User: The target is a DUF4440 domain-containing protein from Gemmobacter.

Target sequence: MRRQAGSCLRTAAHRLRRPCPRPRRRGTSGGMNADSYTRAFATAFSTQDADSLVRLLSDDAEVVTATGQHCDGREAARLAFMAEFEGTFRSARLVSGRAKLRPVGPGAALLSQRYVLAGATGPDGTDLPRCALLLSACIIMRPDGWQALTCHITALT

Starting minibinder: MIRIYKIPKRQHDLLYAVAMRLLDEDEDADVEFLGPAQDYVRMDRRDAERLVEVLKRTRHEHTDQFSEEEIDDVIDTLKRMARGEGVVEEEEQ

Modelled complex:
Amino acid sequence: MRRQAGSCLRTAAHRLRRPCPRPRRRGTSGGMNADSYTRAFATAFSTQDADSLVRLLSDDAEVVTATGQHCDGREAARLAFMAEFEGTFRSARLVSGRAKLRPVGPGAALLSQRYVLAGATGPDGTDLPRCALLLSACIIMRPDGWQALTCHITALT
Amino acid sequence: MIRIYKIPKRQHDLLYAVAMRLLDEDEDADVEFLGPAQDYVRMDRRDAERLVEVLKRTRHEHTDQFSEEEIDDVIDTLKRMARGEGVVEEEEQ
Repeated sequence: MRRQAGSCLRTAAHRLRRPCPRPRRRGTSGGMNADSYTRAFATAFSTQDADSLVRLLSDDAEVVTATGQHCDGREAARLAFMAEFEGTFRSARLVSGRAKLRPVGPGAALLSQRYVLAGATGPDGTDLPRCALLLSACIIMRPDGWQALTCHITALT
Repeated sequence: MIRIYKIPKRQHDLLYAVAMRLLDEDEDADVEFLGPAQDYVRMDRRDAERLVEVLKRTRHEHTDQFSEEEIDDVIDTLKRMARGEGVVEEEEQ
């Protein structure tokens, strides 16, 4: 932060820089918020726990996995994640990066979460370099917590 | 001046994640990872300082995945890099 750290407390310019951001909702205390959702996703992925991963999906979710498997429904997604965790993601982890949450209605939001994928291996067992992933999801509040109606995981280049 | 630093063992994942966060937030940032194991980082001093600030600001987002000591170690590493310590190669303009 060299001298011009930008817009911190310069007060004078906070108006034009960009809208307030803020955490509006600072995480509501009543249930899983977006931060909780993305941490649960990263934890389940990083422990290769397909059952916990698919509990974050609606029964009829549409999923595209990081390896490009297009899954129609929670059970197809479970099988795809299990296959990934038996292969290229056997020892992989996700490190959480920036997330954005855009409410689109009561109990519904669009979520974008960036992750770093580390520890993936290729078909010959060699380590693959780290790369960035984007999780894009439409999540809806259910009695048991947020579940994704769509969940697409894309490698960023 | 652009410099290349060796990343200490076990600090790669968090340092890489912080760098991706900086690159996502700032189009002018120029941080590149080198080597087949991505164990070298190439950046100028300004970007090294910005990585320190990004990690400090986003610290709470990493405490589920990294211990406080691990986070502090990466902050210290980035601060040393910003001071020009650990340089394995320099590129002058």

Expert: Every structure and effect on binding here is a computational prediction, not a measurement.

User: The first trial changes binder methionine 20 to glutamate and aspartate 64 to glycine. Is the variant expected to bind less well than our template, the starting design?

Expert: Yes, much weaker binding is predicted. In the template, Met20 grazes target Val116, and Asp64 forms a salt bridge with target Arg39. The variant cannot be placed reliably, and neither mutation can be singled out. The template stays.

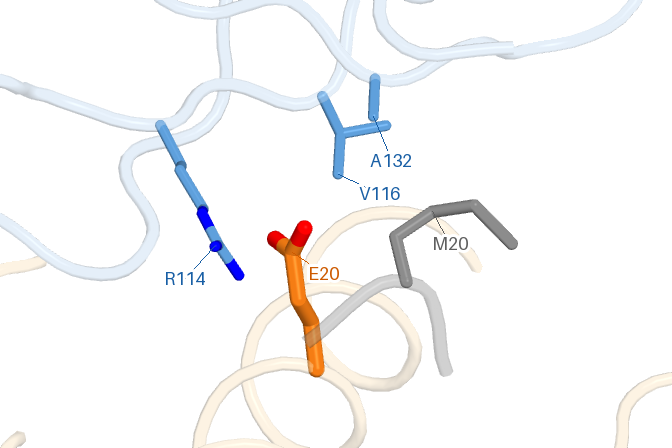
Methionine 20 to glutamate, old side chain gray and new orange, with target Arg114, Val116 and Ala132 in blue. Dashes in these pictures mark polar contacts in a single prediction; a bond that most other predictions lack is treated as absent in the text.

User: Assess whether tyrosine 16 to glutamate with glutamate 61 to leucine is predicted to gain or lose affinity.

Expert: It is predicted to lose a great deal, so both are dropped. Tyr16 lies against target Val116 and Arg130 and hydrogen-bonds to the latter's backbone, while Glu61 only brushes target Gly97. No dependable pose emerges, plausibly because glutamate cannot replace the ring's packing.

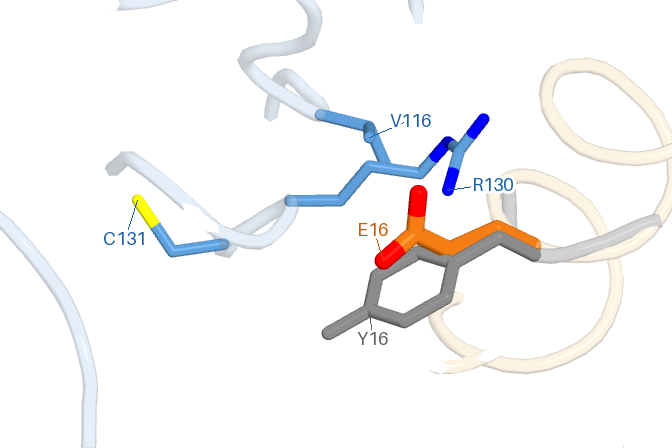
Tyrosine 16 to glutamate, overlaid on the template pose, with target Val116, Arg130 and Cys131.

User: Would glutamate 25 to isoleucine with aspartate 64 to asparagine improve our hit?

Expert: No, a large setback is predicted, and the template stands. Two negative charges disappear: Glu25 at the edge of target Arg98, and Asp64 paired with target Arg39. Attraction to this arginine-rich surface may suffer, but the new contacts are too uncertain to tell.

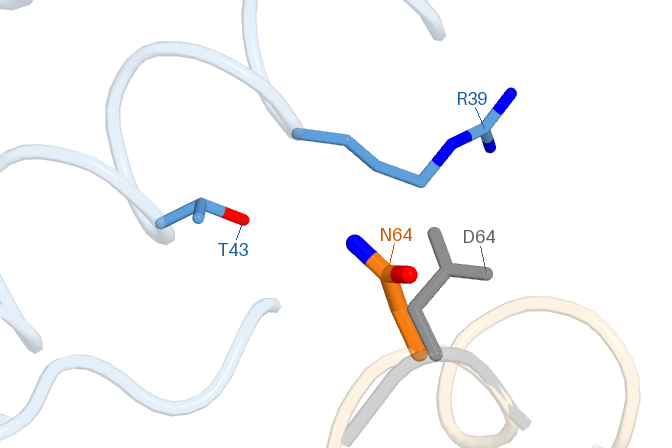
Aspartate 64 to asparagine, overlaid on the template pose, with target Arg39 and Thr43.

User: Is glutamate 25 to leucine with arginine 46 to lysine likely to hurt the interaction?

Expert: Yes, it is expected to hurt badly, so neither is kept. Glu25 only skims target Arg98, and binder Arg46 has no consistent target partner. These sparse contacts do not explain why the variant lacks a reliable pose.

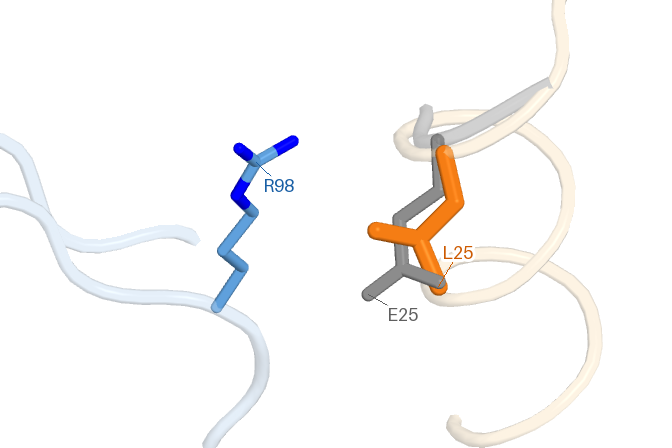
Glutamate 25 to leucine, overlaid on the template pose, with target Arg98.

User: Is weaker binding expected from arginine 21 to phenylalanine with leucine 78 to phenylalanine?

Expert: No, better binding is predicted, and this becomes the template. Arg21 presses against the like-charged target Arg98, whereas Phe21 covers target Ser96, Gly97 and Val116. Trading repulsion for packing probably helps, though position 78, without steady target contact, may contribute. The binder shifts, bringing Ala17 and Met20 onto target Val116 but breaking Asp24's salt bridge to target Arg98.

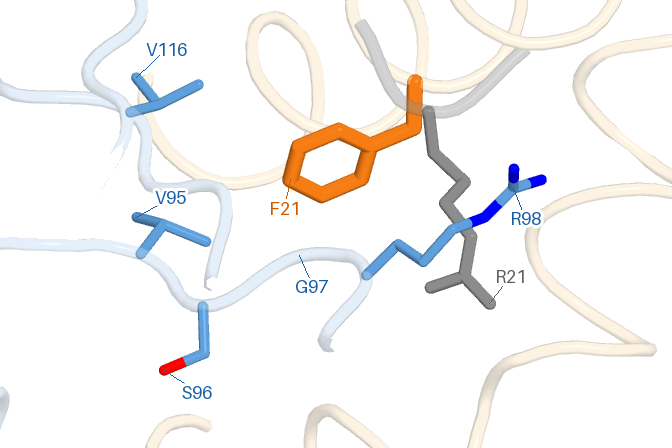
Arginine 21 to phenylalanine, with target Val95, Ser96, Gly97, Arg98 and Val116.

User: Assess whether leucine 23 to isoleucine with histidine 62 to tyrosine is expected to gain or lose affinity.

Expert: A gain is predicted, and both join the template. Tyr62 rests on target Val95, which His62 hardly reaches, so the larger ring may improve hydrophobic packing. Ile23 adds only a glancing contact with target Arg2. In the adjusted pose, Phe21 leaves target Ser96 and Val116 for Arg98, and Asp24 regains its bridge to that arginine.

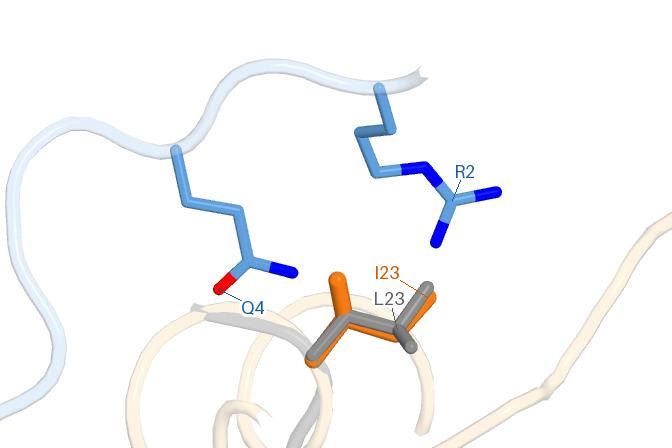
Leucine 23 to isoleucine, old binder overlaid on the new pose, with target Arg2 and Gln4.

User: Would aspartate 24 to glutamate with glutamine 65 to threonine improve on the template?

Expert: No, the prediction is a major setback, and both are discarded. Asp24 bridges target Arg98 and Arg114, but the longer Glu24 keeps only the Arg114 bridge. The shorter Thr65 loses Gln65's hydrogen bonds to the target backbone at Leu94 and Ser96. Side-chain length seems to matter even when charge or polarity is preserved.

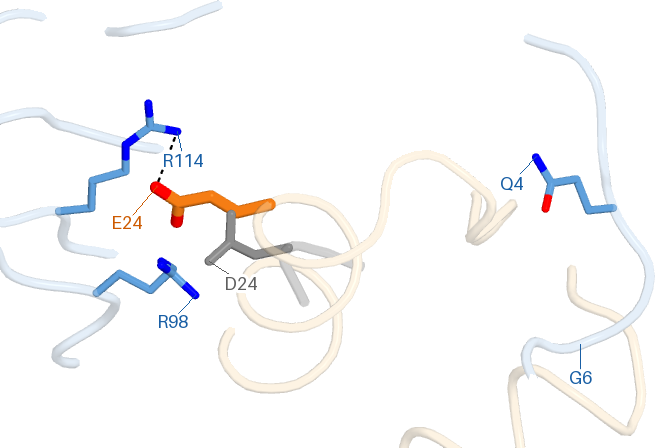
Aspartate 24 to glutamate, with target Arg98 and Arg114.

User: Is histidine 12 to leucine with glutamine 38 to glycine likely to hurt?

Expert: Yes, weaker binding is predicted, so the template holds. Leu12 still touches target Arg130 but cannot make histidine's hydrogen bond. Gly38 gives up Gln38's packing against target Pro129 and Arg130 and its bond to the Arg130 backbone. As the binder moves, Tyr16 loses its bond to that backbone too.

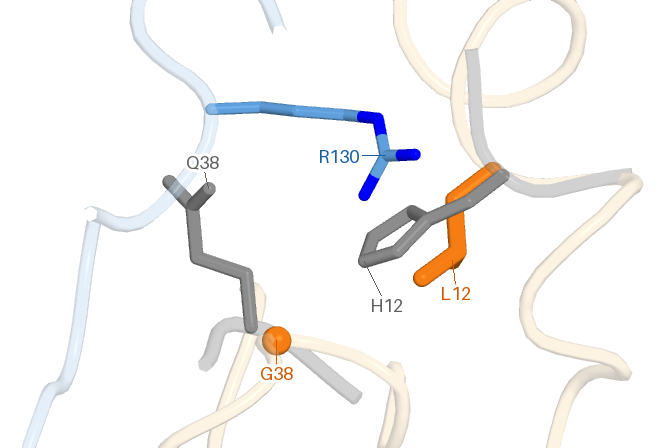
Histidine 12 to leucine and glutamine 38 to glycine, old binder overlaid on the new pose, with target Arg130.

User: Is weaker binding expected from tyrosine 16 to aspartate with aspartate 24 to histidine?

Expert: Yes, far weaker binding is predicted, and neither carries forward. The variant lacks both the ring against target Val116 and Arg130 and the carboxylate pairing with target Arg98 and Arg114. Either loss could explain why it finds no convincing placement.

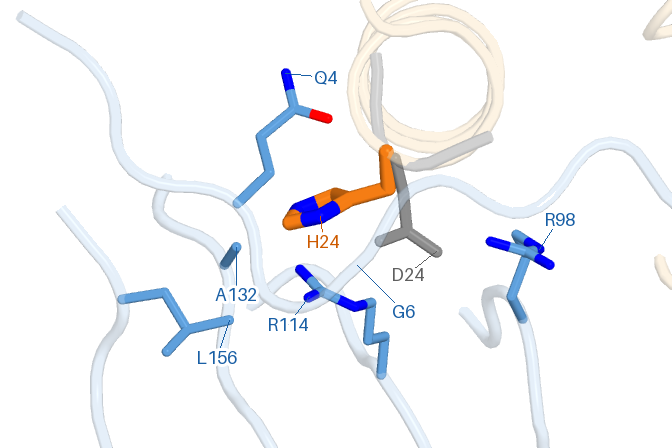
Aspartate 24 to histidine, overlaid on the template pose, with target Arg98 and Arg114.

User: Assess whether histidine 12 to glutamine with aspartate 64 to histidine is predicted to gain or lose affinity.

Expert: It is expected to gain, and becomes the template. Gln12 preserves the hydrogen bond to target Arg130, and His64 stays against target Arg39 without the salt bridge, which thus appears dispensable. A shift lets the backbone of binder Ala37 bond to target Arg130, possibly explaining the gain.

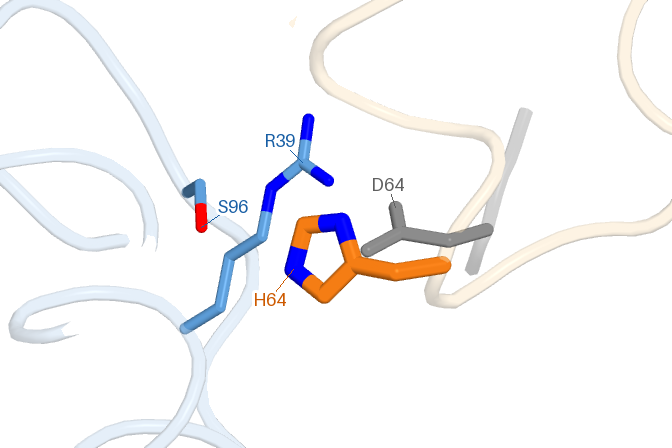
Aspartate 64 to histidine, with target Arg39 and Ser96.

User: Would glutamate 32 to valine with glutamate 61 to leucine improve our hit?

Expert: Yes, an improvement is predicted, and the template takes both. Position 32 has no lasting target contact either way. Leu61 brushes target Ser96, as Glu61 does, and now Gly97 too. Such light contacts do not account for the result.

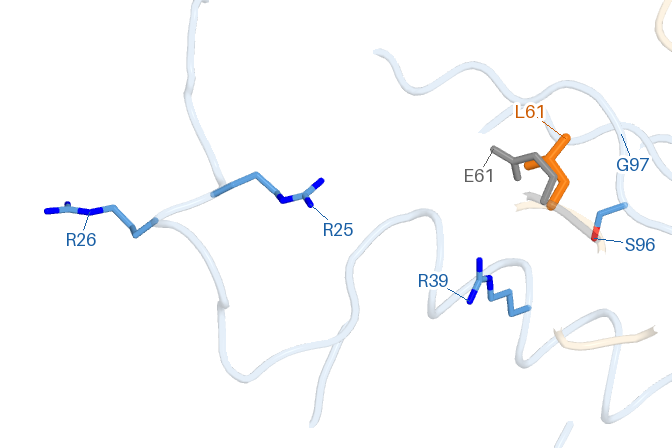
Glutamate 61 to leucine, with target Arg39, Ser96 and Gly97.

User: Is alanine 17 to valine with glutamine 38 to phenylalanine likely to hurt?

Expert: Yes, severely, by the prediction, so both are dropped. Val17 retains alanine's contacts with target Val95 and Val116. Phe38 keeps target Pro129 and reaches target Ala12, Ala13 and His14, but cannot hydrogen-bond to the Arg130 backbone. Binder Ala37 also loses its bond to that arginine, suggesting that extra packing is a poor substitute for these polar links.

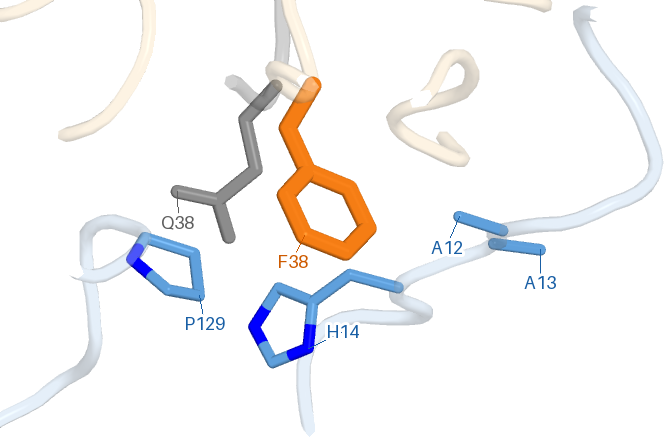
Glutamine 38 to phenylalanine, old binder overlaid on the new pose, with target Ala12, Ala13, His14 and Pro129.

User: Is weaker binding expected from alanine 17 to methionine with glutamate 25 to glycine?

Expert: Yes, much weaker binding is predicted, and the template stays. Met17 extends beyond alanine's contacts to target Gly97 and Tyr115, while Gly25 loses a faint contact with target Arg98. Phe21 leaves target Gly97, and Asp24's bridge to target Arg98 breaks. Methionine's bulk may displace the binder's first helix, and glycine may destabilize it.

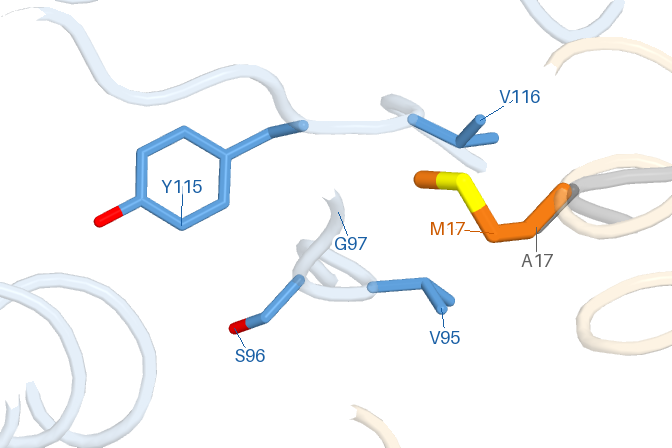
Alanine 17 to methionine, old binder overlaid on the new pose, with target Val95, Gly97, Tyr115 and Val116.

User: Assess whether alanine 17 to methionine with phenylalanine 21 to tryptophan is expected to gain or lose affinity.

Expert: A loss is predicted, so neither is kept. Trp21 covers target Gly97 and Arg98 as Phe21 does, and Met17 again spreads across the target strands. However, Asp24 stops packing against target Arg114, and Tyr62 against target Val95. Crowding at position 17 is plausible, though no trial isolates it.

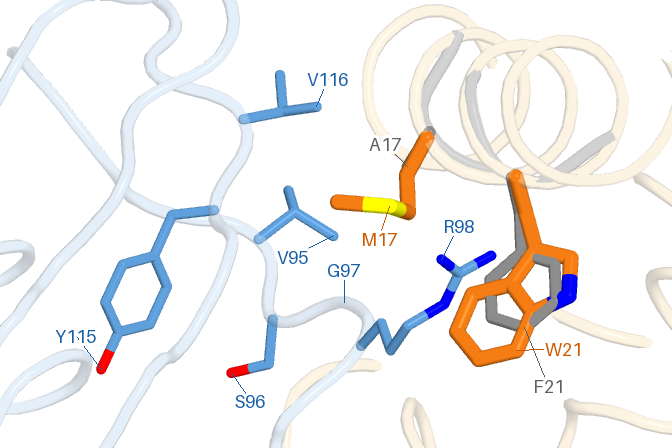
Alanine 17 to methionine and phenylalanine 21 to tryptophan, old binder overlaid on the new pose, with target Val95, Gly97, Arg98 and Val116.

User: Would glutamate 25 to arginine with histidine 64 to aspartate improve on the template?

Expert: No, a setback is expected, and the template stands. Asp64 restores the salt bridge to target Arg39, while Arg25 makes a backbone hydrogen bond to target Arg22. Ala17 loses packing against target Val116, and Asp24 against target Arg114. A positive charge where Glu25 borders target Arg98 may be unfavorable.

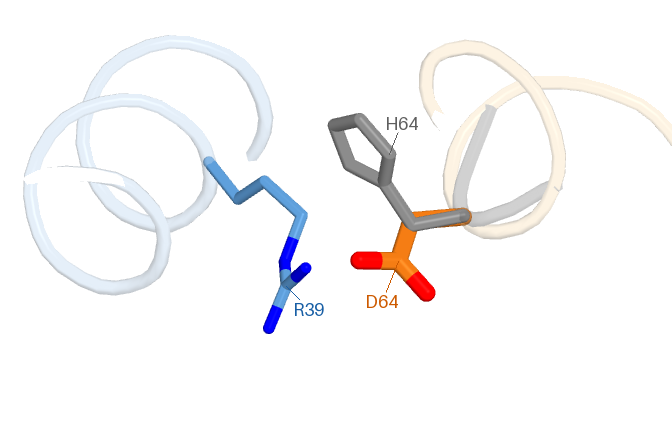
Histidine 64 to aspartate, old binder overlaid on the new pose, with target Arg39.

User: Is phenylalanine 21 to glycine with glutamine 38 to methionine likely to hurt?

Expert: Yes, the computed loss is large, and both are discarded. Gly21 has no side chain to cover target Gly97 and Arg98. Met38 touches target Gln4 and Pro129 but lacks the amide that bonds to the target Arg130 backbone. Asp24's bridge to target Arg98 also goes, so both ends of the site appear to loosen.

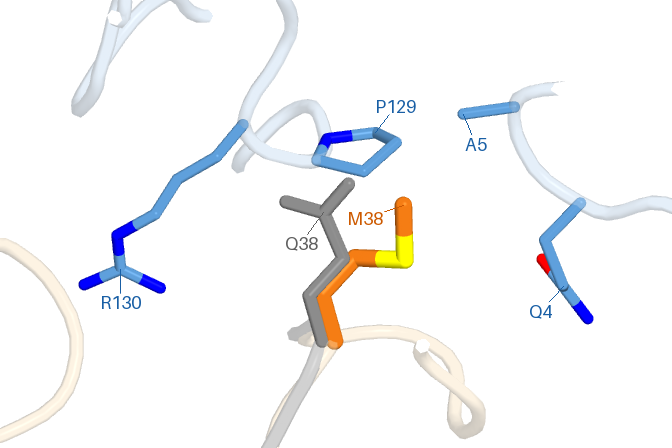
Glutamine 38 to methionine, old binder overlaid on the new pose, with target Gln4, Pro129 and Arg130.

User: Is weaker binding expected from aspartate 13 to tyrosine with tyrosine 16 to alanine?

Expert: Yes, far weaker binding is predicted, leaving the template unchanged. Asp13 forms salt bridges with target Arg93 and Arg130, and Tyr16 lies over target Val116 and Arg130. The variant has no trustworthy pose, presumably for want of that charge, that ring or both.

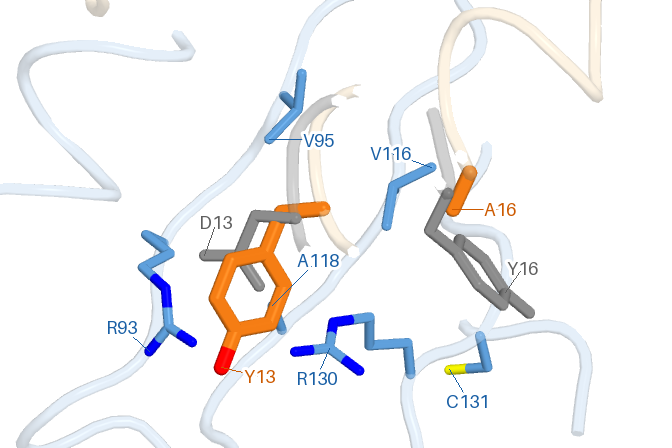
Aspartate 13 to tyrosine and tyrosine 16 to alanine, overlaid on the template pose, with target Arg93, Val116 and Arg130.

User: Which design is best overall?

Expert: The template carrying Gln12, Phe21, Ile23, Val32, Leu61, Tyr62, His64 and Phe78. It is predicted to bind far better than the start, with a confidently modelled interface.

Final sequence: MIRIYKIPKRQQDLLYAVAMFLIDEDEDADVVFLGPAQDYVRMDRRDAERLVEVLKRTRHLYTHQFSEEEIDDVIDTFKRMARGEGVVEEEEQ

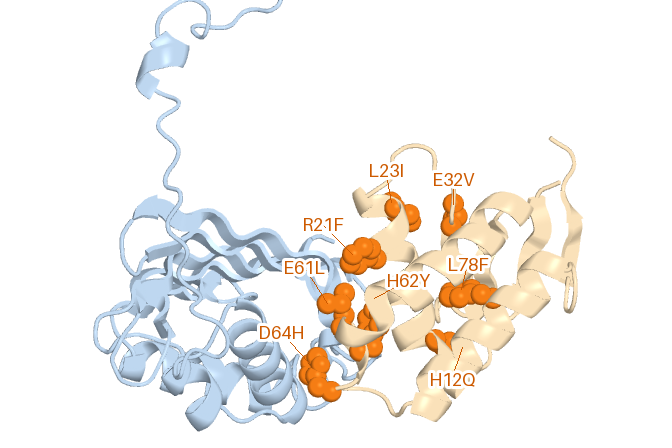
The final complex, target pale blue and binder pale orange, with side chains that differ from the start as orange spheres.

User: What does this target want from a binder?

Expert: The predictions favor a helix with a hydrophobic center flanked by acids, although paired mutations make each preference an inference. In the center, aromatic Tyr16, small Ala17 and nonpolar Met20 cover the target's Val95 and Val116 patch, helped by Tyr62 and Phe66, while Phe21 lies over target Gly97 and Arg98. On the flanks, Asp13 pairs with target Arg93 and Arg130, and Asp24 with target Arg98 and Arg114. Glutamines supply hydrogen bonds: Gln12 and Gln38 to target Arg130, and Gln65 to the target backbone at Leu94 and Ser96. Histidine suits position 64 against target Arg39, with no salt bridge needed.

The predictions argue against removing the binder's rings at 16 or 21, enlarging Ala17, putting a charge at 20, replacing the acids at 13, 24 or 25, or giving up the amides at 38 and 65.